# A helical minibinder against a DUF4369 domain protein

The starting design is a 68-residue minibinder that lays its second and third helices across strands and loops of its target, a DUF4369 domain-containing protein from Bacteroidota.

Target: MKKFAMLFCTALSVCCAYSQINFTGYLTDEKNDKLKDVTINVYDQNELISTEIVSKKFSYDLSVNTYYTLELVKDGFFTKRIAISTFGAKNSTEPFLFAVEMLMKQQGKDNLDTDFPSALIEYQKNKQCFSYNASYAKNIKKEQEEVLVNQNK

Starting binder: SYLRRLRRFIAILRSNADGDSEEDARNAEFASDLQILLRQFEKGLMSEAELRRYVQIIVDAFDDYADQ

Modelled complex:
Amino acid sequence: MKKFAMLFCTALSVCCAYSQINFTGYLTDEKNDKLKDVTINVYDQNELISTEIVSKKFSYDLSVNTYYTLELVKDGFFTKRIAISTFGAKNSTEPFLFAVEMLMKQQGKDNLDTDFPSALIEYQKNKQCFSYNASYAKNIKKEQEEVLVNQNK
Amino acid sequence: SYLRRLRRFIAILRSNADGDSEEDARNAEFASDLQILLRQFEKGLMSEAELRRYVQIIVDAFDDYADQ
Repeated sequence: MKKFAMLFCTALSVCCAYSQINFTGYLTDEKNDKLKDVTINVYDQNELISTEIVSKKFSYDLSVNTYYTLELVKDGFFTKRIAISTFGAKNSTEPFLFAVEMLMKQQGKDNLDTDFPSALIEYQKNKQCFSYNASYAKNIKKEQEEVLVNQNK
Repeated sequence: SYLRRLRRFIAILRSNADGDSEEDARNAEFASDLQILLRQFEKGLMSEAELRRYVQIIVDAFDDYADQ
């Protein structure tokens, strides 16, 4: 049926147009030098929905009202996980752009706990935009430093 | 001021982005990202020092100095 095939194409177009918010991240090391060949795994809650290898920056259109985890993997660097909560965001929310700093592994420090996100991006209702949760990032940084010190005992 | 120079730089990028070349598309993307960042600064999401850091990261990503 020719009409049925046209409806399939139209349905795909509608799916691409529904409520998504753009998140663009720039990849650096601790010296603000750009990174190449970073693997990014995108999880919708616990489901892997995308894997790609990117250099310098990445960009994703993410649906509202769910929880994403970006898992960034590169040889010689600690795996980094960034949580993005899109709960509370409105359909017209502006794109969010951020920088991601990856930490280089040092000798004898390859068992740093990276299972939990090291950063949280969430919607700020009072400003009607996304931002980093600064308290979360500060607390995670303290915990990672304490783990590294204990490893050197 | 720094902000006036940044807005002017964005305008220059946009004036060089209206063709069909890969460089025009790159300039459009570059200007778009800087504009998003500037808007985030104007909403109070970052200090001017952090804005300058992010701008430099974006500039370095689009300006491959070693390939000149």

The interface centres on target Tyr26 and Leu97, with charged residues around the rim. All structures and binding outcomes here are computed, not measured. Each step mutates the incumbent, the best design so far, and is compared with it.

## Helix 2 and the following loop

Step 1 combines Asp33Pro and Lys43Asn. Asp33 hydrogen-bonds to target Tyr26, lies against Leu97 and forms a salt bridge with Lys57; Lys43 meets target Glu94 and Cys129. The predicted result is a large loss relative to the incumbent. No reliable bound arrangement emerges, plausibly because both charges vanish and proline disrupts the helix.

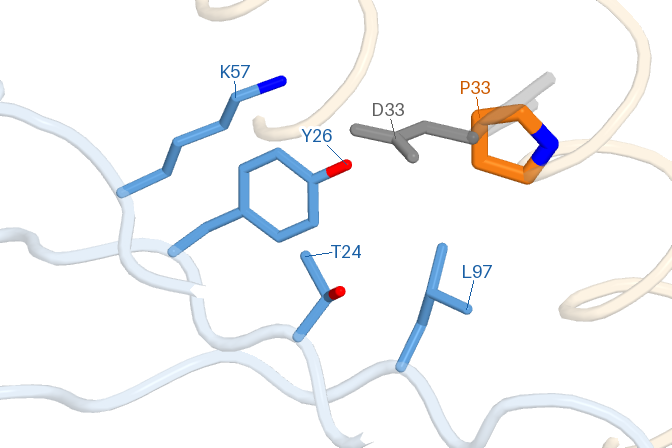
Asp33Pro by target Tyr26, Lys57 and Leu97, with the old side chain gray, the new one orange and target residues blue. Here and below, any dashes link polar atoms that lie close in one sampled model; the description keeps to bonds found in a majority of the models.

Step 2 pairs Asp33Pro with Leu45Phe, at a loop leucine touching target Cys129. This variant is expected to lose much of its affinity. Placement is again uncertain. The shared proline is the natural suspect, though it is never tested alone.

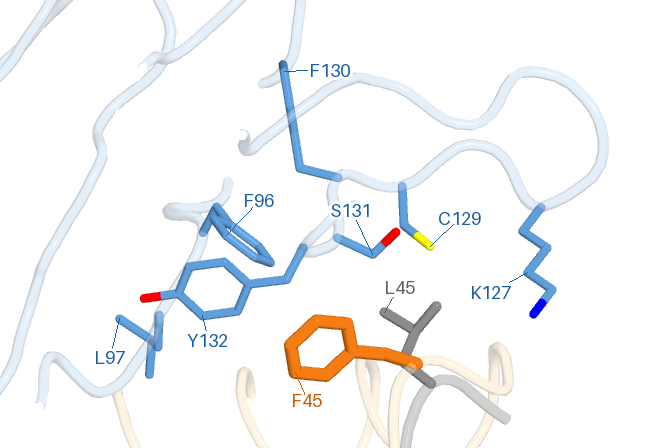
Leu45Phe by target Lys127, Cys129 and Ser131.

## The central patch

Step 3 makes Leu37Gln and Tyr54Trp. Leu37 grazes target Leu97, while Tyr54 rests on target Phe98 and Ala99. So, variant versus incumbent: the variant is predicted to bind far more weakly. Both new residues reach Leu97, but binder Gln40 loses its hold on target Phe96 and the Leu97 backbone. The larger ring may push helix 2 aside.

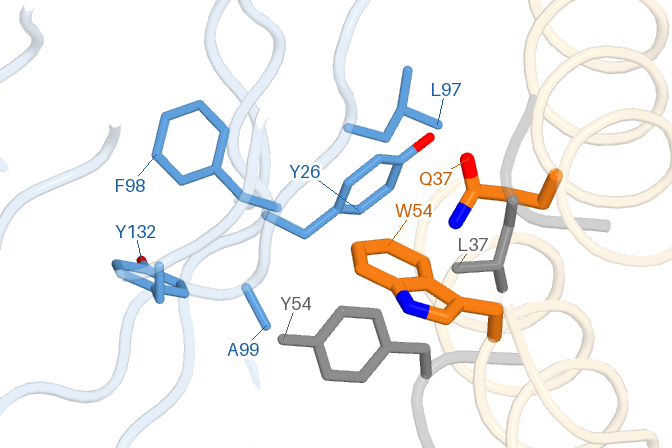
Tyr54Trp and Leu37Gln by target Tyr26, Leu97, Phe98 and Ala99.

Step 4 makes Ile57Phe and Ile58Leu. Both isoleucines contact target Tyr26, with Ile57 also on Thr28 and Ile58 on Leu97. Adding these mutations should make binding much weaker. Phe57 extends to target Asn32 and Lys34, but Leu58 misses Leu97 and nearby hydrogen bonds disappear. Shape seems to matter here as well as hydrophobicity.

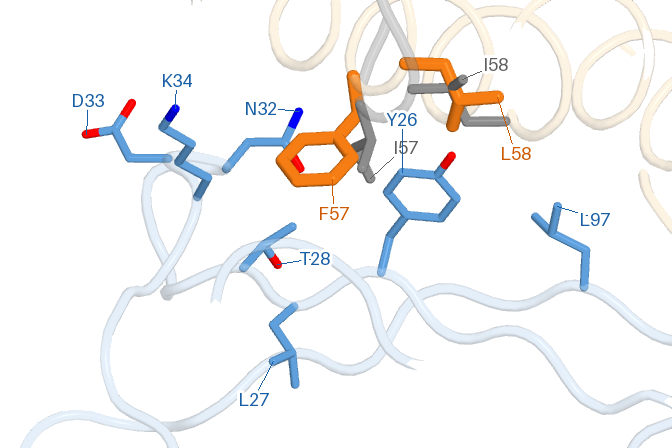
Ile57Phe and Ile58Leu by target Tyr26, Thr28, Lys34 and Leu97.

Step 5 brings Asn16Gln and Ala61Val. Asn16 has no lasting target contact; Ala61 touches target Tyr26 and Lys56, hydrogen-bonding to the latter through its backbone. Against the target, the pair makes for a better predicted binder and is carried forward. Val61 keeps both neighbours without that bond, and binder Asp64 gains a salt bridge to Lys56. Valine may fill the space better, although Gln16, still away from the target, could contribute.

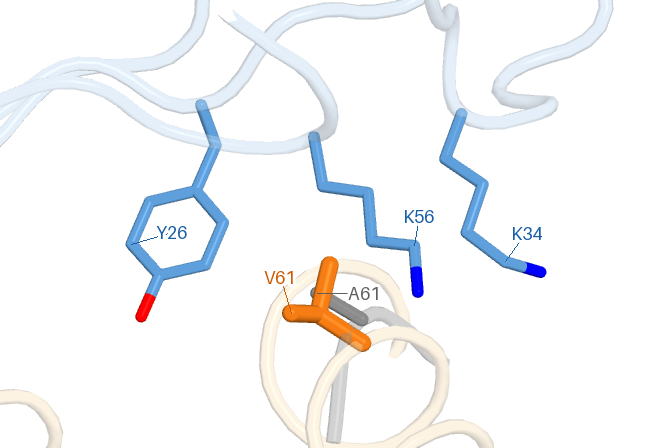
Ala61Val by target Tyr26, Lys34 and Lys56.

Step 6 tries Asp20Glu, at a loop position off the interface, with Tyr54Glu, replacing the ring on target Phe98 and Ala99. The predicted result is parity, and the incumbent stays. Glu54 touches only Ala99, suggesting that the ring is dispensable.

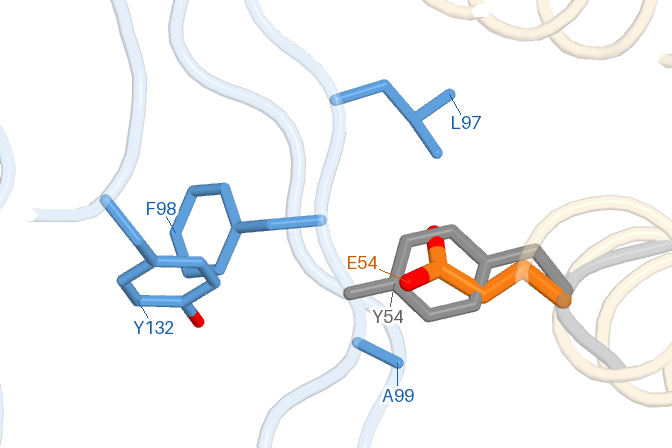
Tyr54Glu by target Phe98 and Ala99.

## The strand contacts and charged rim

Step 7 makes Arg39Tyr and Gln40Phe. Arg39 pairs with target Glu94; Gln40 lies on target Phe96 and hydrogen-bonds to the Leu97 backbone. The variant is expected to lose affinity sharply. Tyr39 touches Glu94 and Phe40 reaches Phe96 and Cys129, but the hydrogen bond and the salt bridges from both Arg39 and binder Lys43 are gone. Aromatic packing apparently cannot replace them.

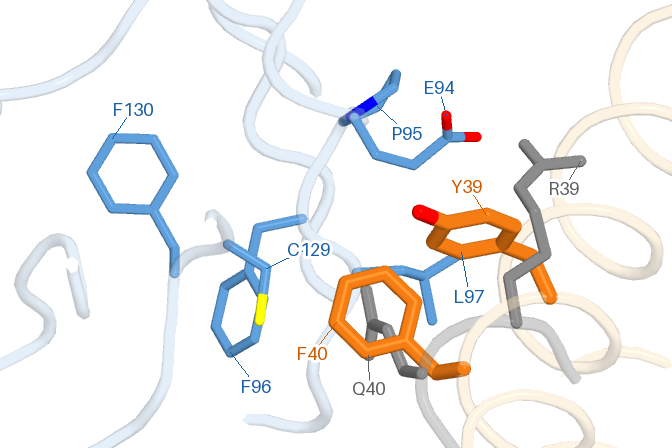
Gln40Phe and Arg39Tyr by target Glu94, Phe96, Leu97 and Cys129.

Step 8 makes Ile58Val and Val61Glu. Ile58 spans target Tyr26 and Leu97, and Val61 spans Tyr26 and Lys56. Set beside the incumbent, the variant binds far more weakly in the prediction. The shorter Val58 loses Leu97, and Glu61 forms no salt bridge with Lys56. Thinner packing and an unpaired charge could both be costly.

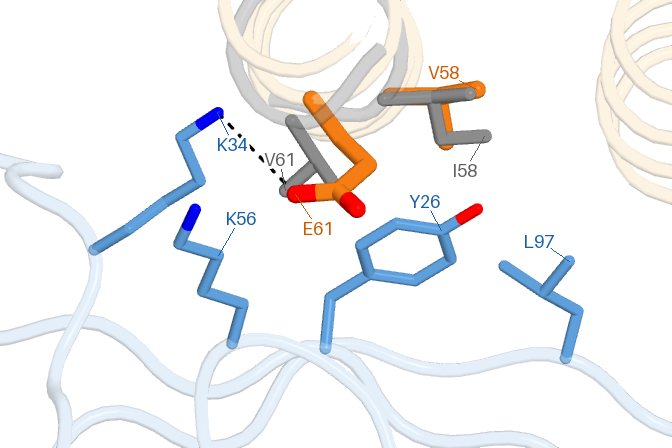
Val61Glu and Ile58Val by target Tyr26, Lys56 and Leu97.

Step 9 combines Glu29Gln and Gln40Met. Glu29 pairs with target Lys57, and Gln40 holds Phe96 and the Leu97 backbone. These mutations should weaken binding greatly. Gln29 only brushes Lys57, while Met40 contacts Phe96 and Leu97 without a hydrogen bond. As in step 7, losing polar partners is the likely cost.

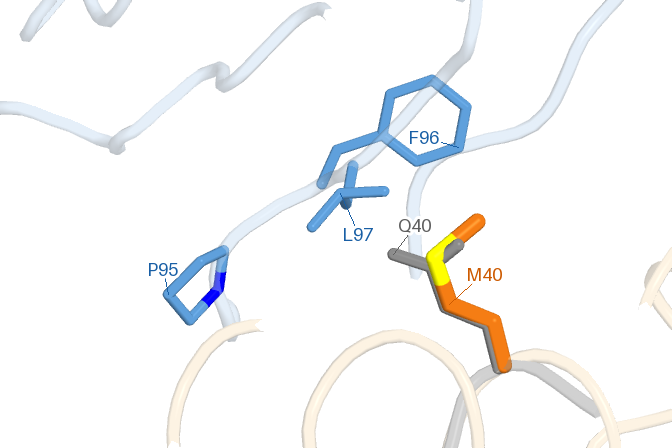
Gln40Met by target Phe96 and Leu97.

## The loop and the start of helix 3

Step 10 makes Leu45Tyr and Arg53Leu. Leu45 touches target Cys129; Arg53 hydrogen-bonds to target Asn32 and pairs with Glu101. Together the mutations make for a worse predicted binder. Tyr45 bonds to the backbone of target Lys127, but binder Lys43 stops doing so. Leu53 merely rests on Asn32, and its missing polar contacts may explain the decline.

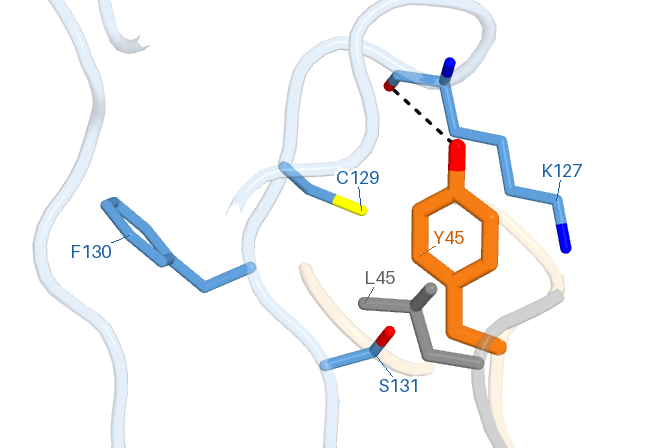
Leu45Tyr by target Lys127 and Cys129.

Step 11 repeats Leu45Tyr, now with Arg53Asp, against the same original contacts. The computed result is a large loss. Tyr45 spreads over target Phe96 and Cys129 to Ser131, while Asp53 holds nothing. Only position 53 differs from step 10, so aspartate looks worse than leucine, perhaps through repulsion by target Glu101.

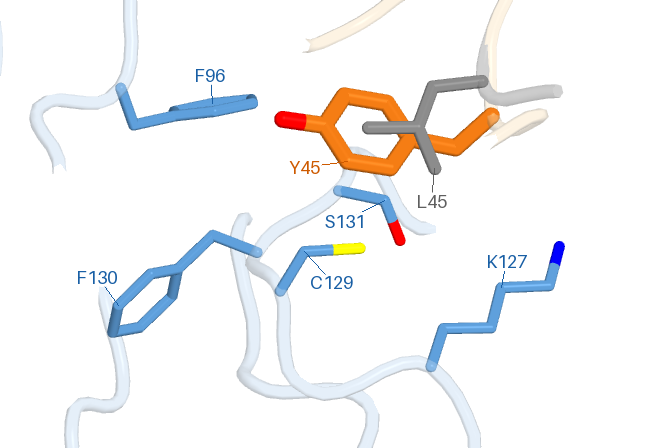
Leu45Tyr by target Phe96, Cys129, Phe130 and Ser131.

Step 12 pairs Arg26Leu with Tyr54Glu. Binder Arg26 has no stable contact in the incumbent, and Tyr54 covers target Phe98 and Ala99. The variant is expected to gain affinity, and it becomes the incumbent. Leu26 makes no steady contact and Glu54 keeps only Ala99, so contacts do not explain the gain. Step 6 points tentatively to position 26, whose arginine sat near the like charge of target Lys56 in the starting design.

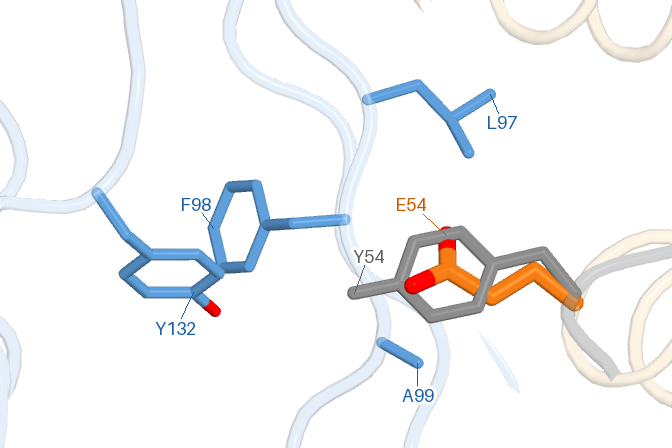
Tyr54Glu by target Leu97, Phe98 and Ala99.

Step 13 makes Lys43Glu and Arg53Tyr. Lys43 meets target Glu94 and Cys129, and Arg53 hydrogen-bonds to target Asn32. Compared with the incumbent, the variant is predicted to bind much more weakly. It has no dependable placement. Turning the Glu94 salt bridge into a repulsion is one plausible cause; losing the arginine is another.

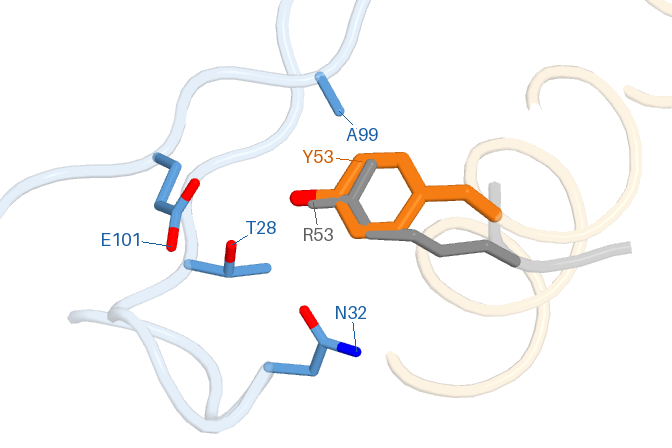
Arg53Tyr by target Thr28, Asn32 and Glu101.

## Around the target's lysines and back to the loop

Step 14 makes Glu29Pro and Phe62Val. Glu29 pairs with target Lys57, while Phe62 skims Tyr26 and Lys57. Adding these should make binding far weaker. The bound geometry is uncertain, possibly because proline both removes the salt bridge and strains helix 2.

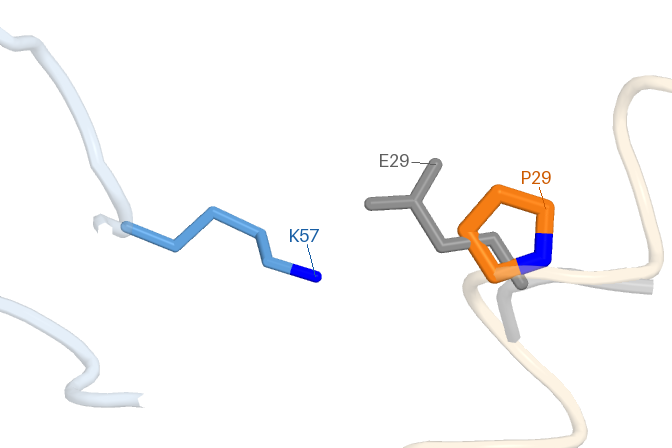
Glu29Pro by target Lys57, with the variant laid onto the earlier design's pose.

Step 15 pairs Phe62Val with Ile58Met, at the isoleucine on target Tyr26 and Leu97. The combination makes for a much worse predicted binder. Met58 keeps both partners and Val62 still skims Tyr26, yet binder Arg53 leaves target Asn32. Helix 3 may shift, but the contacts hardly account for so large a loss.

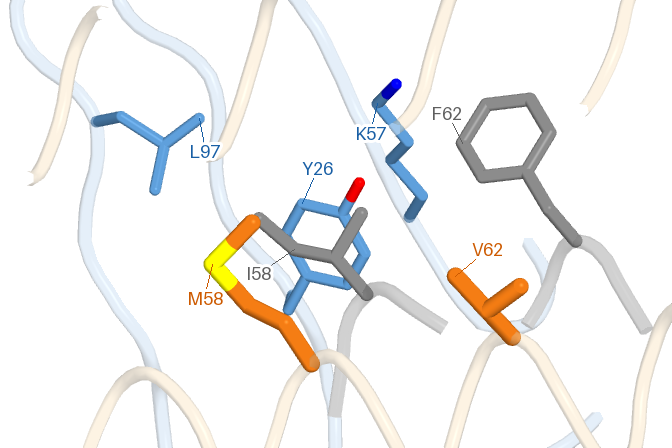
Ile58Met and Phe62Val by target Tyr26, Lys57 and Leu97.

Step 16 makes Arg39Glu and Tyr65Ile. Arg39 pairs with target Glu94, and Tyr65 lightly touches target Lys56 and Lys57. The predicted result is a loss. Ile65 only grazes Lys56, and binder Asp64 loses a salt bridge to target Lys34. Glu39 now faces Glu94, making repulsion a likely contributor.

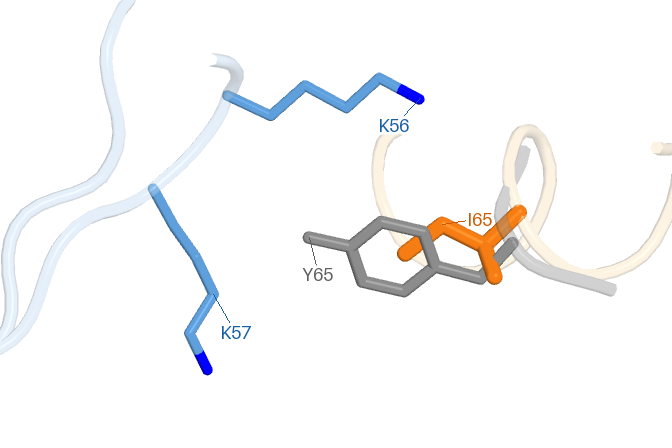
Tyr65Ile by target Lys56 and Lys57.

Step 17 makes Leu45Ala and Tyr65Glu. Leu45 lies on target Cys129 and Ser131, and Tyr65 brushes Lys56 and Lys57. The variant is expected to lose affinity. Glu65 forms salt bridges with target Lys34 and Lys56, but Ala45 loses Cys129, binder Arg53 leaves Asn32, and Ile57 leaves Tyr26. The new charge pairs apparently do not compensate.

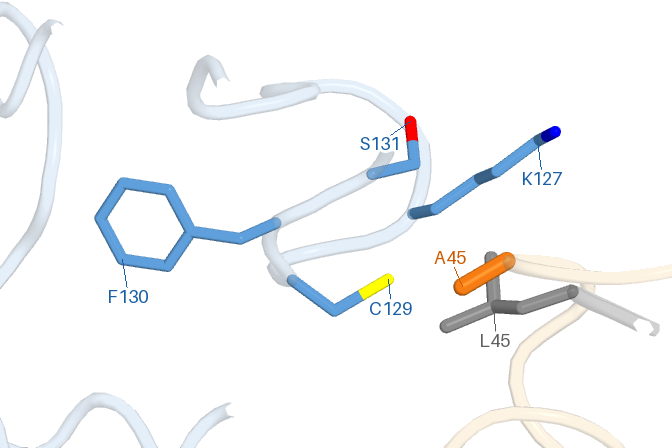
Leu45Ala by target Cys129 and Ser131.

## What this target wants

The best design, from step 12, carries Asn16Gln, Arg26Leu, Tyr54Glu and Ala61Val. It is predicted to bind better than the start, with a confidently modelled interface.

Final binder: SYLRRLRRFIAILRSQADGDSEEDALNAEFASDLQILLRQFEKGLMSEAELRREVQIIVDVFDDYADQ

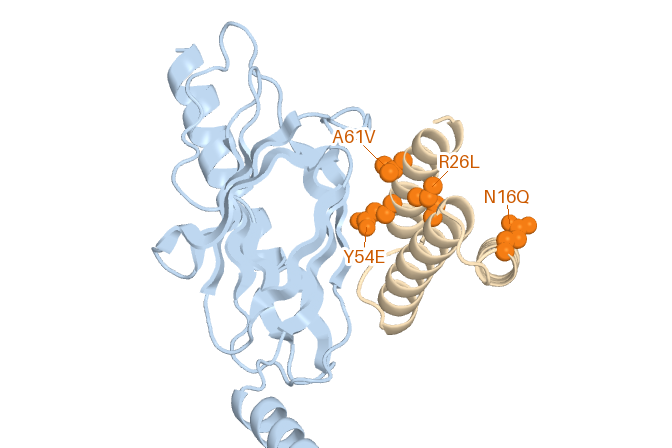
The final complex, with the target pale blue, the binder pale orange and side chains that differ from the start as orange spheres.

Because mutations come in pairs, preferences at single positions remain inferences. The predictions favor compact, branched hydrophobic residues over target Tyr26: binder Ile57, Val61 and Ile58, which also reaches Leu97. Leucine suits position 45 against target Cys129, and position 54 seems not to need a ring.

Around this core, they favor matched polar groups. Binder Glu29 and Asp33 meet target Lys57, Asp64 meets Lys34 and Lys56, and Arg39 and Lys43 meet Glu94. Binder Asp33, Gln40 and Arg53 hydrogen-bond to target Tyr26, the Leu97 backbone and Asn32, respectively.

They disfavor proline in helix 2, acids facing target Glu94 or Glu101, larger aromatics in the central patch, and trading hydrogen bonds or salt bridges for extra hydrophobic contact.